# Nanobody mutations against a DUF5301 domain

The target is a DUF5301 domain-containing protein from Eubacterium, with this sequence: MTLFACGKKANPIILPQSSDVVSVDVIDGENTVNSSDKTWIDEVISGLSDSKQTNRESVQDSPHVNDYIRIEINSQTEKTTVFVYKDKGKFYIEQPYNGIYIIDSDLYKMFWELY

The starting nanobody, numbered sequentially along its chain, is: QVQLQESGGGLVQAGDSLRLSCTTSGSSILFSDMGWFRQAPGEEREFGASIKLGGRPDYADSVKGRFTISRDNAKNTVYLQMNSLKAEDTAVYYCAAKAASLRATGGEFDYWGQGTQVTVSS

The two are predicted to dock like this:
Amino acid sequence: MTLFACGKKANPIILPQSSDVVSVDVIDGENTVNSSDKTWIDEVISGLSDSKQTNRESVQDSPHVNDYIRIEINSQTEKTTVFVYKDKGKFYIEQPYNGIYIIDSDLYKMFWELY
Amino acid sequence: QVQLQESGGGLVQAGDSLRLSCTTSGSSILFSDMGWFRQAPGEEREFGASIKLGGRPDYADSVKGRFTISRDNAKNTVYLQMNSLKAEDTAVYYCAAKAASLRATGGEFDYWGQGTQVTVSS
Repeated sequence: MTLFACGKKANPIILPQSSDVVSVDVIDGENTVNSSDKTWIDEVISGLSDSKQTNRESVQDSPHVNDYIRIEINSQTEKTTVFVYKDKGKFYIEQPYNGIYIIDSDLYKMFWELY
Repeated sequence: QVQLQESGGGLVQAGDSLRLSCTTSGSSILFSDMGWFRQAPGEEREFGASIKLGGRPDYADSVKGRFTISRDNAKNTVYLQMNSLKAEDTAVYYCAAKAASLRATGGEFDYWGQGTQVTVSS
């Protein structure tokens, strides 16, 4: 009898369909940028959807790092929250109590370059 | 139909100040960077200053300390405060903007105004 390792802890990322998104808020501390630029929104949703699940659990309301950006994705009926941050040379997104996901540096830089 | 419209150019004496404005209209495009380039007669267009949506500025060495760039996102307007003007600041000043994009890091300014003349006499 062989013992199998436990399964992965990360859930699939939860995102609205790009066509349902009205606007996106990008929040860095007290600074907020709101955009309804449809092309940019499509890029955001696509980039977040391409993220890779990790085995790390999200068990907190916000990331445990000094610097992060909070993304609020506003559809007509719901608001989806995603945090974006760098930790130890790698780039992540986090959905509180859902998962932590690895992203490319380009997506991270796109949000950070707004500031 | 994106439009960048500059204003505030003119003729001034060396040592004077001028404030340029640039307002964007006709689009919901998110501009991650807005800035000012300038072109003197017979020369190539050169970078002057830029500012990110979050307010972080960048300046060419030739204007650092004399020019201040600022941005009012609610008015879709970028400003260039030019102090201690010199004859070599004489140029057409162009407003420019860069759309936010996954491919935008290190990219080019894709949106340009028509330019406003600044002439500094000695």

Every structure and outcome here is a computational prediction, and none has been measured.

## L53I + R56E

Both mutations sit in the nanobody's CDR2. L53 lies against the target's V33 and L114 and makes a backbone-to-backbone hydrogen bond with L114, while R56 rests on the target's Y115.

The mutant scores far below the parent and has no reliable pose. Isoleucine's branch may crowd the backbone pairing, or glutamate may be unwelcome near the target's acidic E113. The pair cannot tell us which matters.

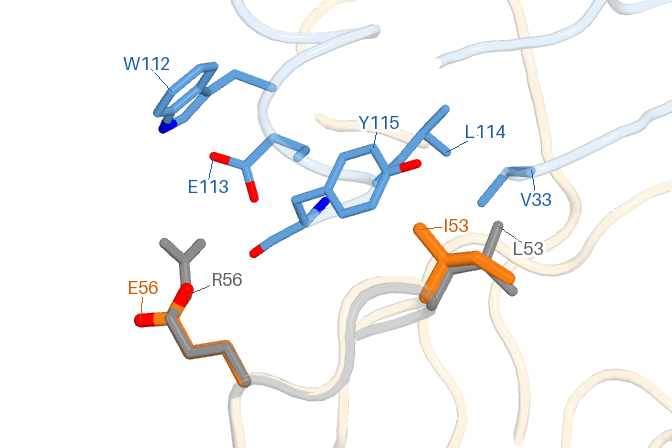
L53I + R56E laid onto the parent's pose near target V33, L114 and Y115, with old side chains gray, new ones orange and target residues blue. The close-ups each come from a single predicted structure, whose polar contacts are dashed; the text follows the consensus of the predictions, so the two can differ.

## L30S

In CDR1, L30 packs against the target's S35, D37, W40 and L114, and its backbone hydrogen-bonds to D37.

Serine scores below the parent, and the model cannot place the nanobody with confidence. A small polar side chain probably leaves the greasy surface of W40 and L114 uncovered.

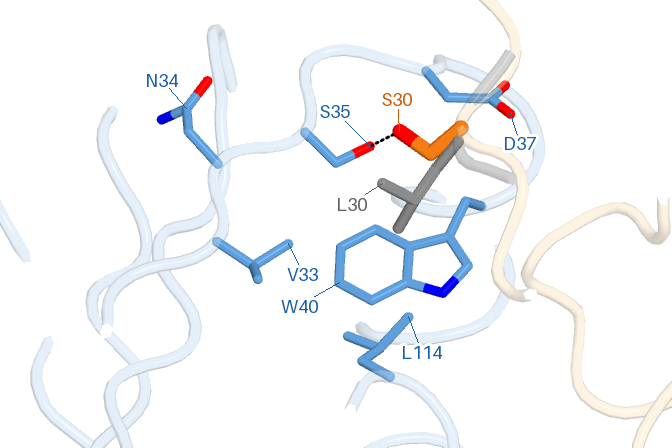
L30S beside the target's S35, D37, W40 and L114.

## A100Y

A100, in CDR3, touches the target's W40 with its methyl group.

With tyrosine here, the design scores far below the parent and yields no trustworthy pose. There may simply be no room for a ring so close to the tryptophan.

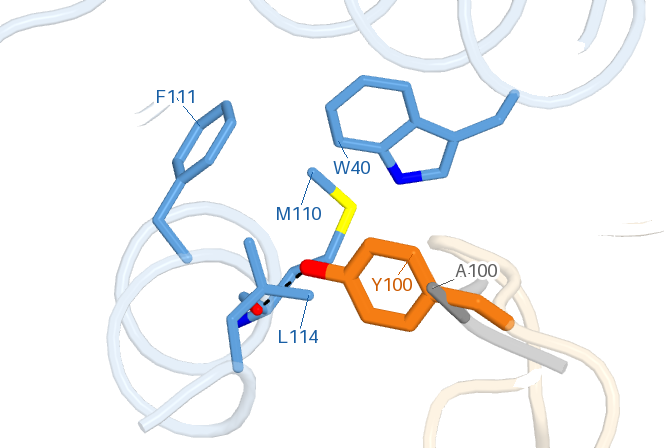
A100Y with the target's W40, M110 and L114.

## R56K

This mutation keeps the positive charge of R56, the CDR2 residue leaning on the target's Y115.

It scores about level with the parent, which stays in place. K56 still lies against Y115, although the nanobody's A100 loses touch with the target's W40. Either long, basic side chain seems to serve.

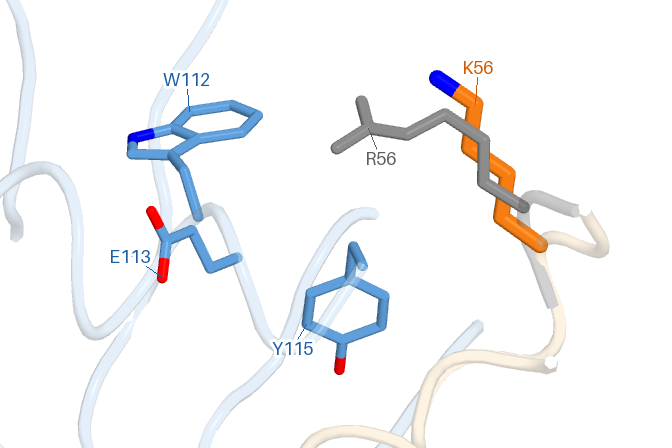
R56K next to the target's E113 and Y115.

## G54D

G54 continues CDR2's backbone hydrogen bonding with the target's L114.

Aspartate scores far below the parent, with no dependable pose. Glycine allows close approach and unusual backbone angles, so a side chain may strain the loop. The new negative charge could also be repelled by the target's acidic end.

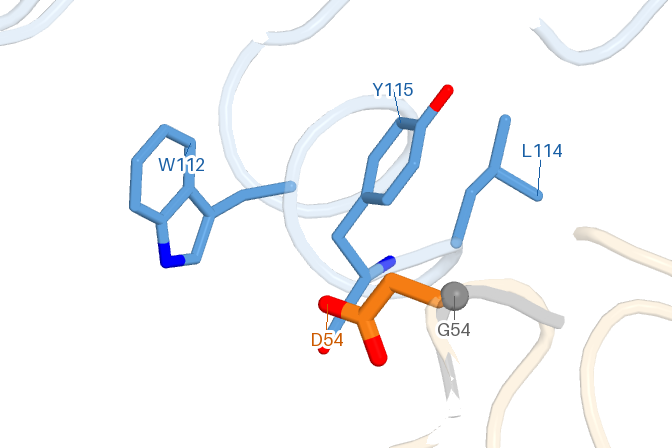
G54D laid onto the parent's pose near the target's L114 and Y115.

## K52A + S101I

K52 in CDR2 packs against the target's E113 and Y115, and S101 in CDR3 hydrogen-bonds to the target's E43.

The double mutant scores far below the parent, and its placement is uncertain. It removes a positive charge beside one glutamate and a hydroxyl beside another, and either loss could be responsible.

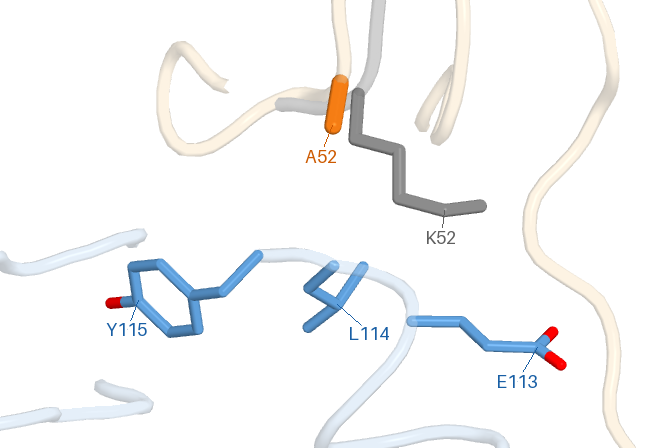
K52A, from the double mutant, with the target's E113, L114 and Y115.

## I29V + L102I

I29 in CDR1 only grazes the target's D37. L102 in CDR3 sits against the target's E43, L107 and M110, with a backbone hydrogen bond to E43.

This mutant scores above the parent and replaces it. V29 remains at the margin, while I102 keeps leucine's contacts and also reaches the target's D106. The nanobody's A100 slips off the target's W40. Isoleucine may fit better between the target's helices, though this pair alone cannot assign the credit.

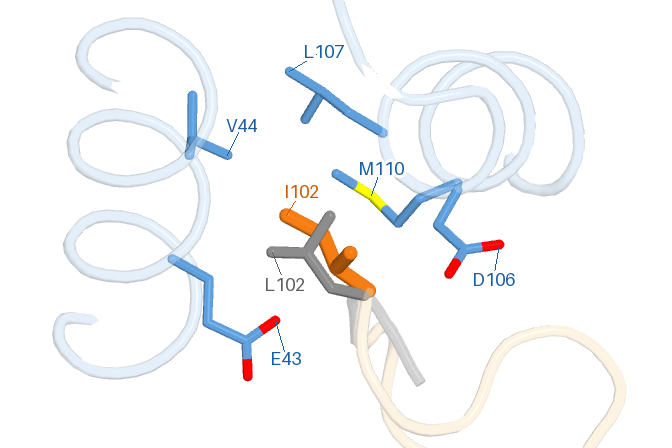
L102I, from the double mutant, among the target's E43, D106, L107 and M110.

## L30D + I102W

In the new parent, L30 covers the target's S35, D37 and W40 and keeps its backbone bond to D37. I102 nestles among the target's E43, D106, L107 and M110.

The result scores far below the parent, and no clear pose emerges. Aspartate brings a negative charge toward D37, and tryptophan may overfill the space between the helices. Either or both could be at fault.

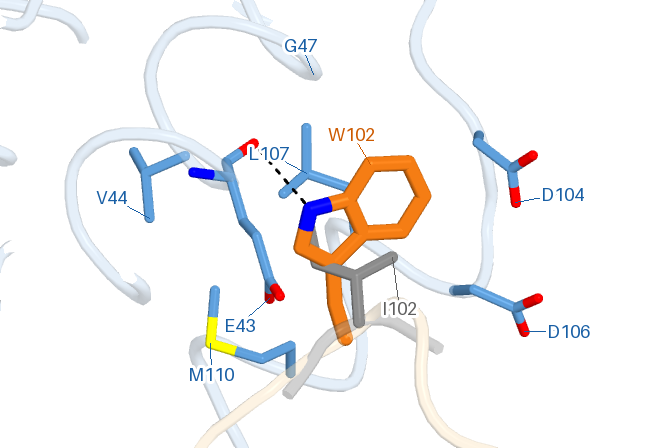
I102W, from the double mutant, with the target's E43, D106, L107 and M110.

## V29I

This restores the original CDR1 residue where V29 brushes the target's D37, leaving I102 in place.

The mutant scores about the same as the parent, so V29 stays. Isoleucine makes the same faint contact. Position 29 seems indifferent to the swap, which points to L102I as the source of the earlier gain.

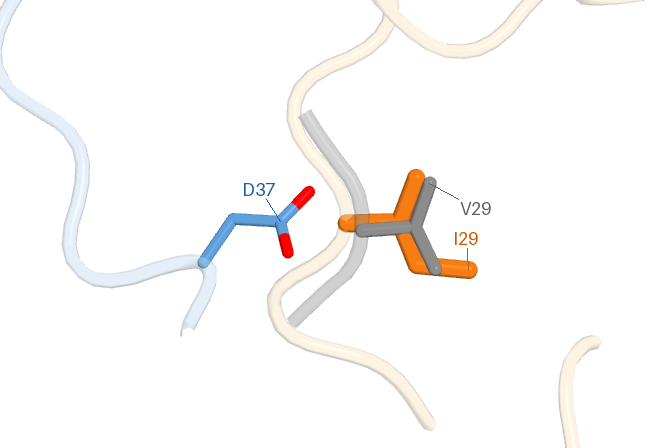
V29I beside the target's D37.

## L30N + S101A

L30 supplies CDR1's packing against the target's S35, D37 and W40, and S101 offers its hydroxyl to the target's E43.

Together, the mutations score far below the parent and leave the pose unresolved. Asparagine is near leucine in size but polar, and alanine cannot make serine's side-chain hydrogen bond. The result fits a hydrophobic preference at 30, without separating it from the change at 101.

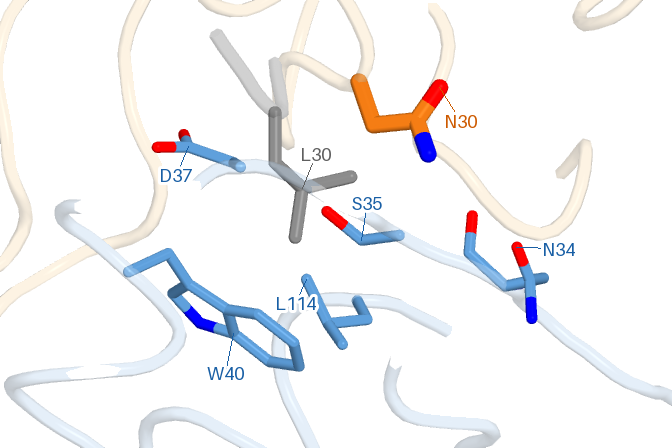
L30N, from the double mutant, laid onto the parent's pose near the target's S35, D37 and W40.

## T105V

T105 in CDR3 has no steady contact with the target. Valine has nearly the same shape, with a methyl in place of the hydroxyl.

The mutant scores above the parent and is carried forward. V105 packs against the target's D106, K109 and M110. The target's E113 gains a salt bridge to the nanobody's K98 and a hydrogen bond to the backbone of its G106, though the nanobody's D33 also comes near that like charge.

The likely explanation is that valine can settle onto methionine and the carbon portions of its charged neighbors without burying a hydroxyl, drawing CDR3 toward the helix.

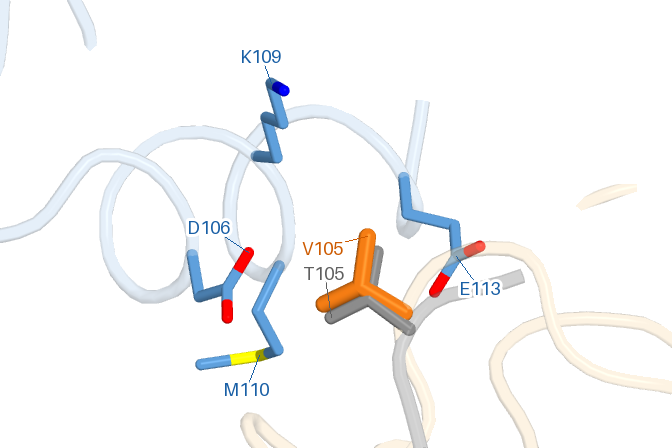
T105V with the target's D106, K109, M110 and E113.

## L53A

Here the CDR2 leucine that touches the target's V33 and L114, and pairs with L114's backbone, shrinks to alanine.

It scores far above the parent and becomes the new one. A53 touches the same residues and keeps the backbone bond, so the contacts do not explain the gain. Perhaps a smaller side chain lets the two backbones meet with less crowding.

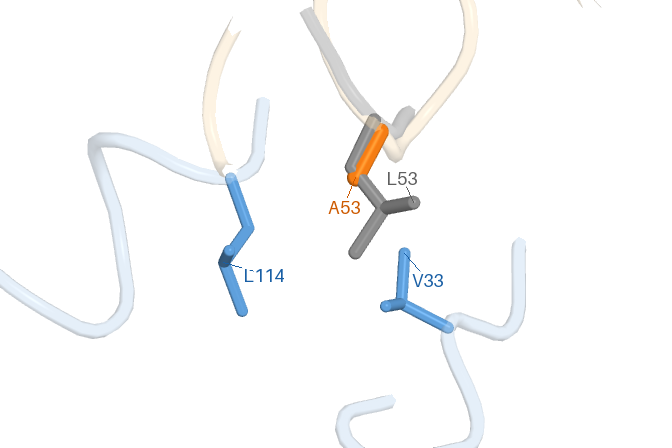
L53A against the target's V33 and L114.

## G54T

Next door in CDR2, G54 meets the target through its backbone bond with L114.

Threonine scores below the parent. It keeps that bond, adds another to L114's backbone and packs against the target's Y115, so the contacts alone would suggest an improvement. Taken with G54D, this hints that the loop needs glycine's freedom.

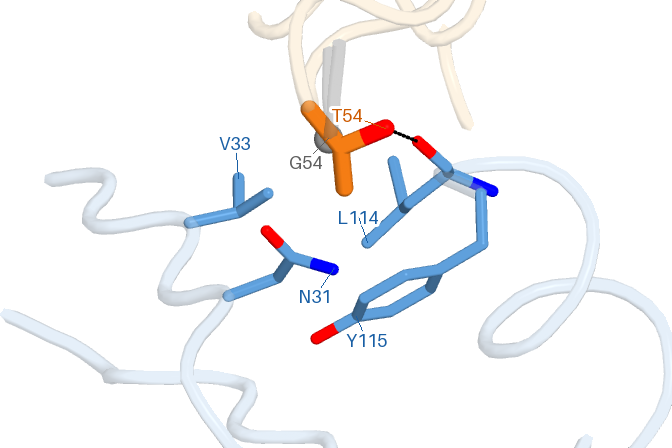
G54T near the target's V33, L114 and Y115.

## S101K

Lysine replaces the CDR3 serine that hydrogen-bonds to the target's E43.

The design scores below the parent. K101 only skims the target's E43 and M110, and the nanobody's V105 loses contact with the target's D106. Opposite charges do not guarantee a salt bridge: lysine is probably too long to meet E43 where serine does.

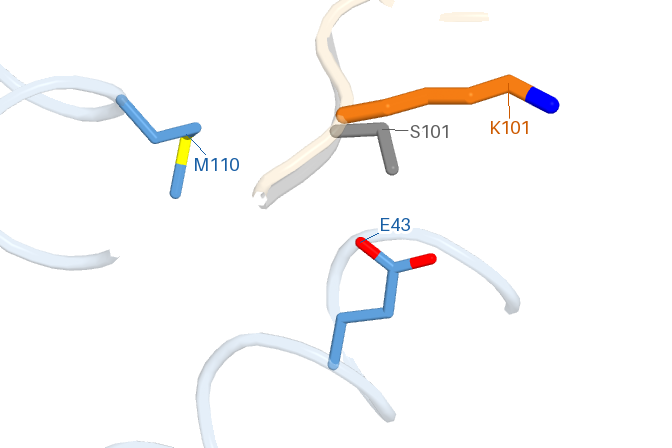
S101K with the target's E43 and M110.

## K52Y

By now, K52 in CDR2 lies along the target's E113, L114 and Y115 and hydrogen-bonds to the backbone of E113.

Tyrosine scores far below the parent, without a convincing pose. Lysine's flexible chain and charged tip likely suit the exposed carbonyls at the end of this helix in a way that a rigid, neutral ring does not.

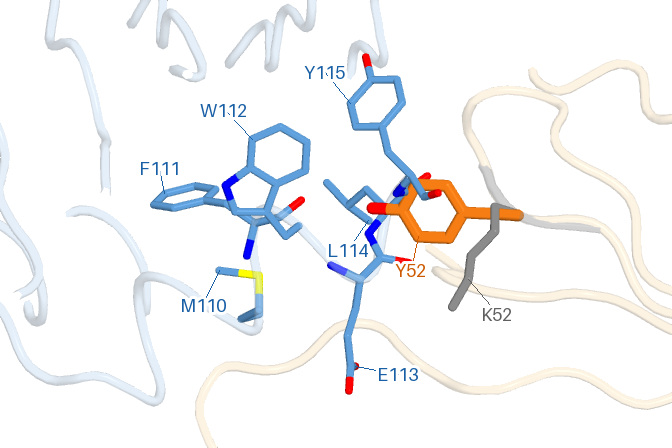
K52Y laid onto the parent's pose near the target's E113, L114 and Y115.

## A53M + S101W

Both mutations add bulk. A53 in CDR2 touches the target's V33 and L114 and pairs with L114's backbone, while S101 in CDR3 bonds to the target's E43.

The mutant scores far below the parent. M53 keeps V33 but loses L114, backbone bond included. W101 leaves E43, instead hydrogen-bonding to the target's D37 and packing on T39 and W40. The nanobody's S32 now touches the target's E113, and its V105 lets go of the target's D106. The new contacts apparently cannot replace the lost ones, though neither mutation can be singled out.

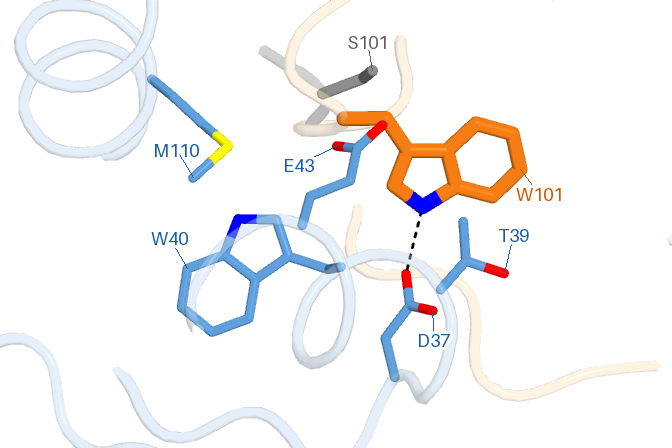
S101W, from the double mutant, with the target's D37, T39, W40 and E43.

## S28D

S28, in CDR1, makes only a glancing contact with the target's D37.

Aspartate scores roughly level with the parent and is not kept. It puts a like charge near D37, but at this edge of the interface, water probably softens the repulsion.

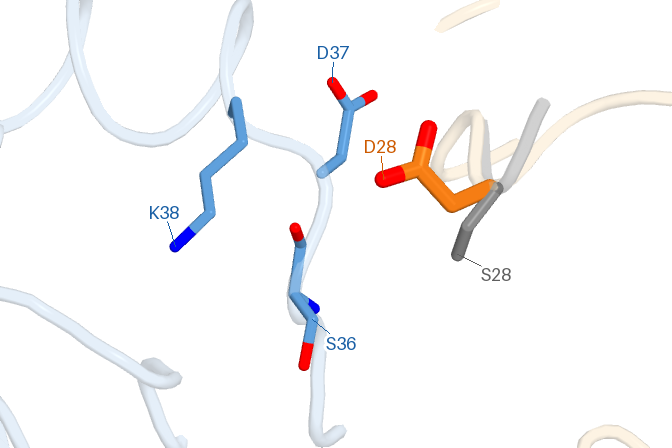
S28D near the target's S36, D37 and K38.

## S28L

The same serine, just within reach of the target's D37, now becomes hydrophobic.

Leucine also scores on a par with the parent, so serine remains. L28 packs against the target's S36 and D37, but covering these polar residues seems to add little.

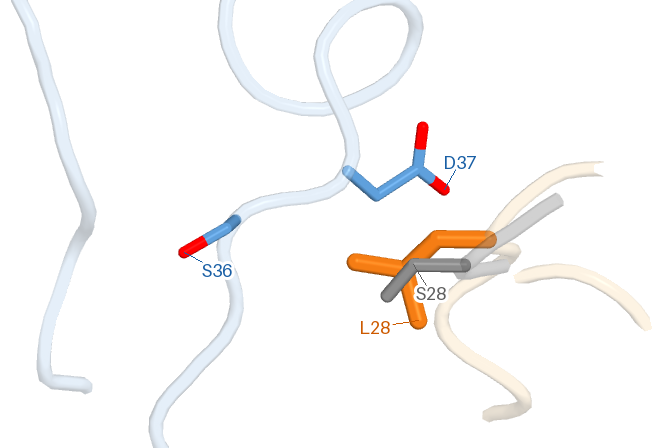
S28L beside the target's S36 and D37.

## K52Y + S101G

This pair changes the CDR2 lysine that runs along the target's E113, L114 and Y115, and the CDR3 serine that bonds to the target's E43.

It scores far below the parent and cannot be positioned reliably. K52Y did the same by itself, so we learn little about glycine beyond its failure to rescue the design.

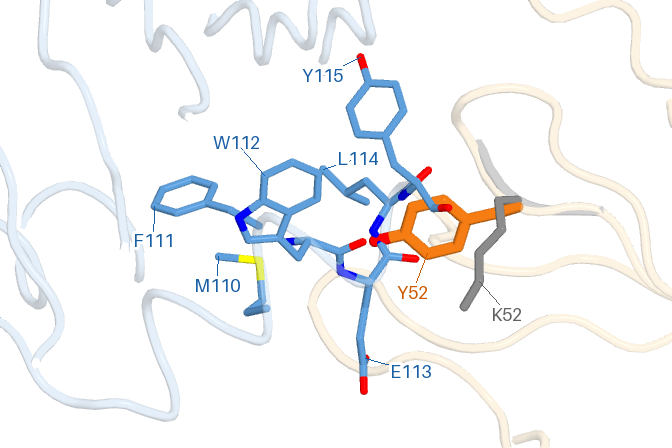
K52Y, from the double mutant, laid onto the parent's pose near the target's E113, L114 and Y115.

## The final design

The best design carries I29V + L53A + L102I + T105V. It scores far above the starting nanobody, and its interface is predicted with confidence.

Its sequence is: QVQLQESGGGLVQAGDSLRLSCTTSGSSVLFSDMGWFRQAPGEEREFGASIKAGGRPDYADSVKGRFTISRDNAKNTVYLQMNSLKAEDTAVYYCAAKAASIRAVGGEFDYWGQGTQVTVSS

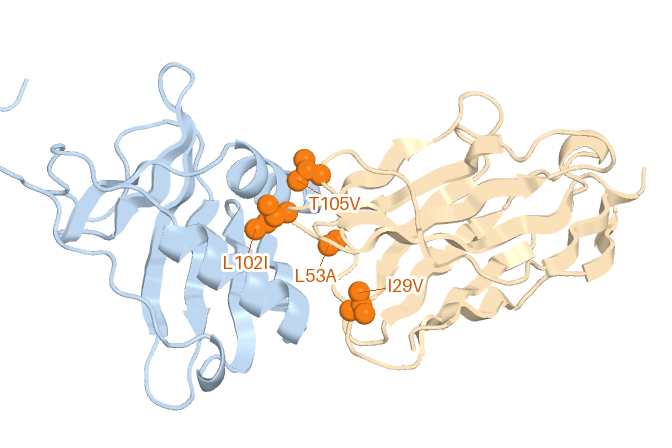
The final complex, with the target pale blue, the nanobody pale orange and side chains that differ from the start as orange spheres.

## What the target wants

The predictions favor a CDR2 that fits closely against the target's C-terminal end. Small residues at nanobody positions 53 and 54, alanine and glycine, pair with the backbone of the target's L114. Lysine at 52 bonds to the backbone of the target's E113, and either arginine or lysine at 56 meets its Y115.

They also favor moderately sized hydrophobic side chains: leucine at 30 against the target's W40 and L114, isoleucine at 102 against its L107 and M110, and valine at 105 against its K109 and M110.

Polar contacts center on the target's glutamates. E43 takes hydrogen bonds from the nanobody's S101 and I102 backbone, plus a salt bridge from R103. E113 pairs with the nanobody's K98 and G106 backbone. Of these partners, K98, R103 and G106 were never mutated, so their importance is inferred from the model alone.

The predictions argue against rings at nanobody positions 52 and 100, aspartate or threonine at 54, a polar residue at 30 and lysine at 101. Bulky replacements at 53, 101 and 102 and glutamate at 56 also look risky, though they appeared only in double mutants. Positions 28 and 29 tolerate the changes tried, with little predicted gain.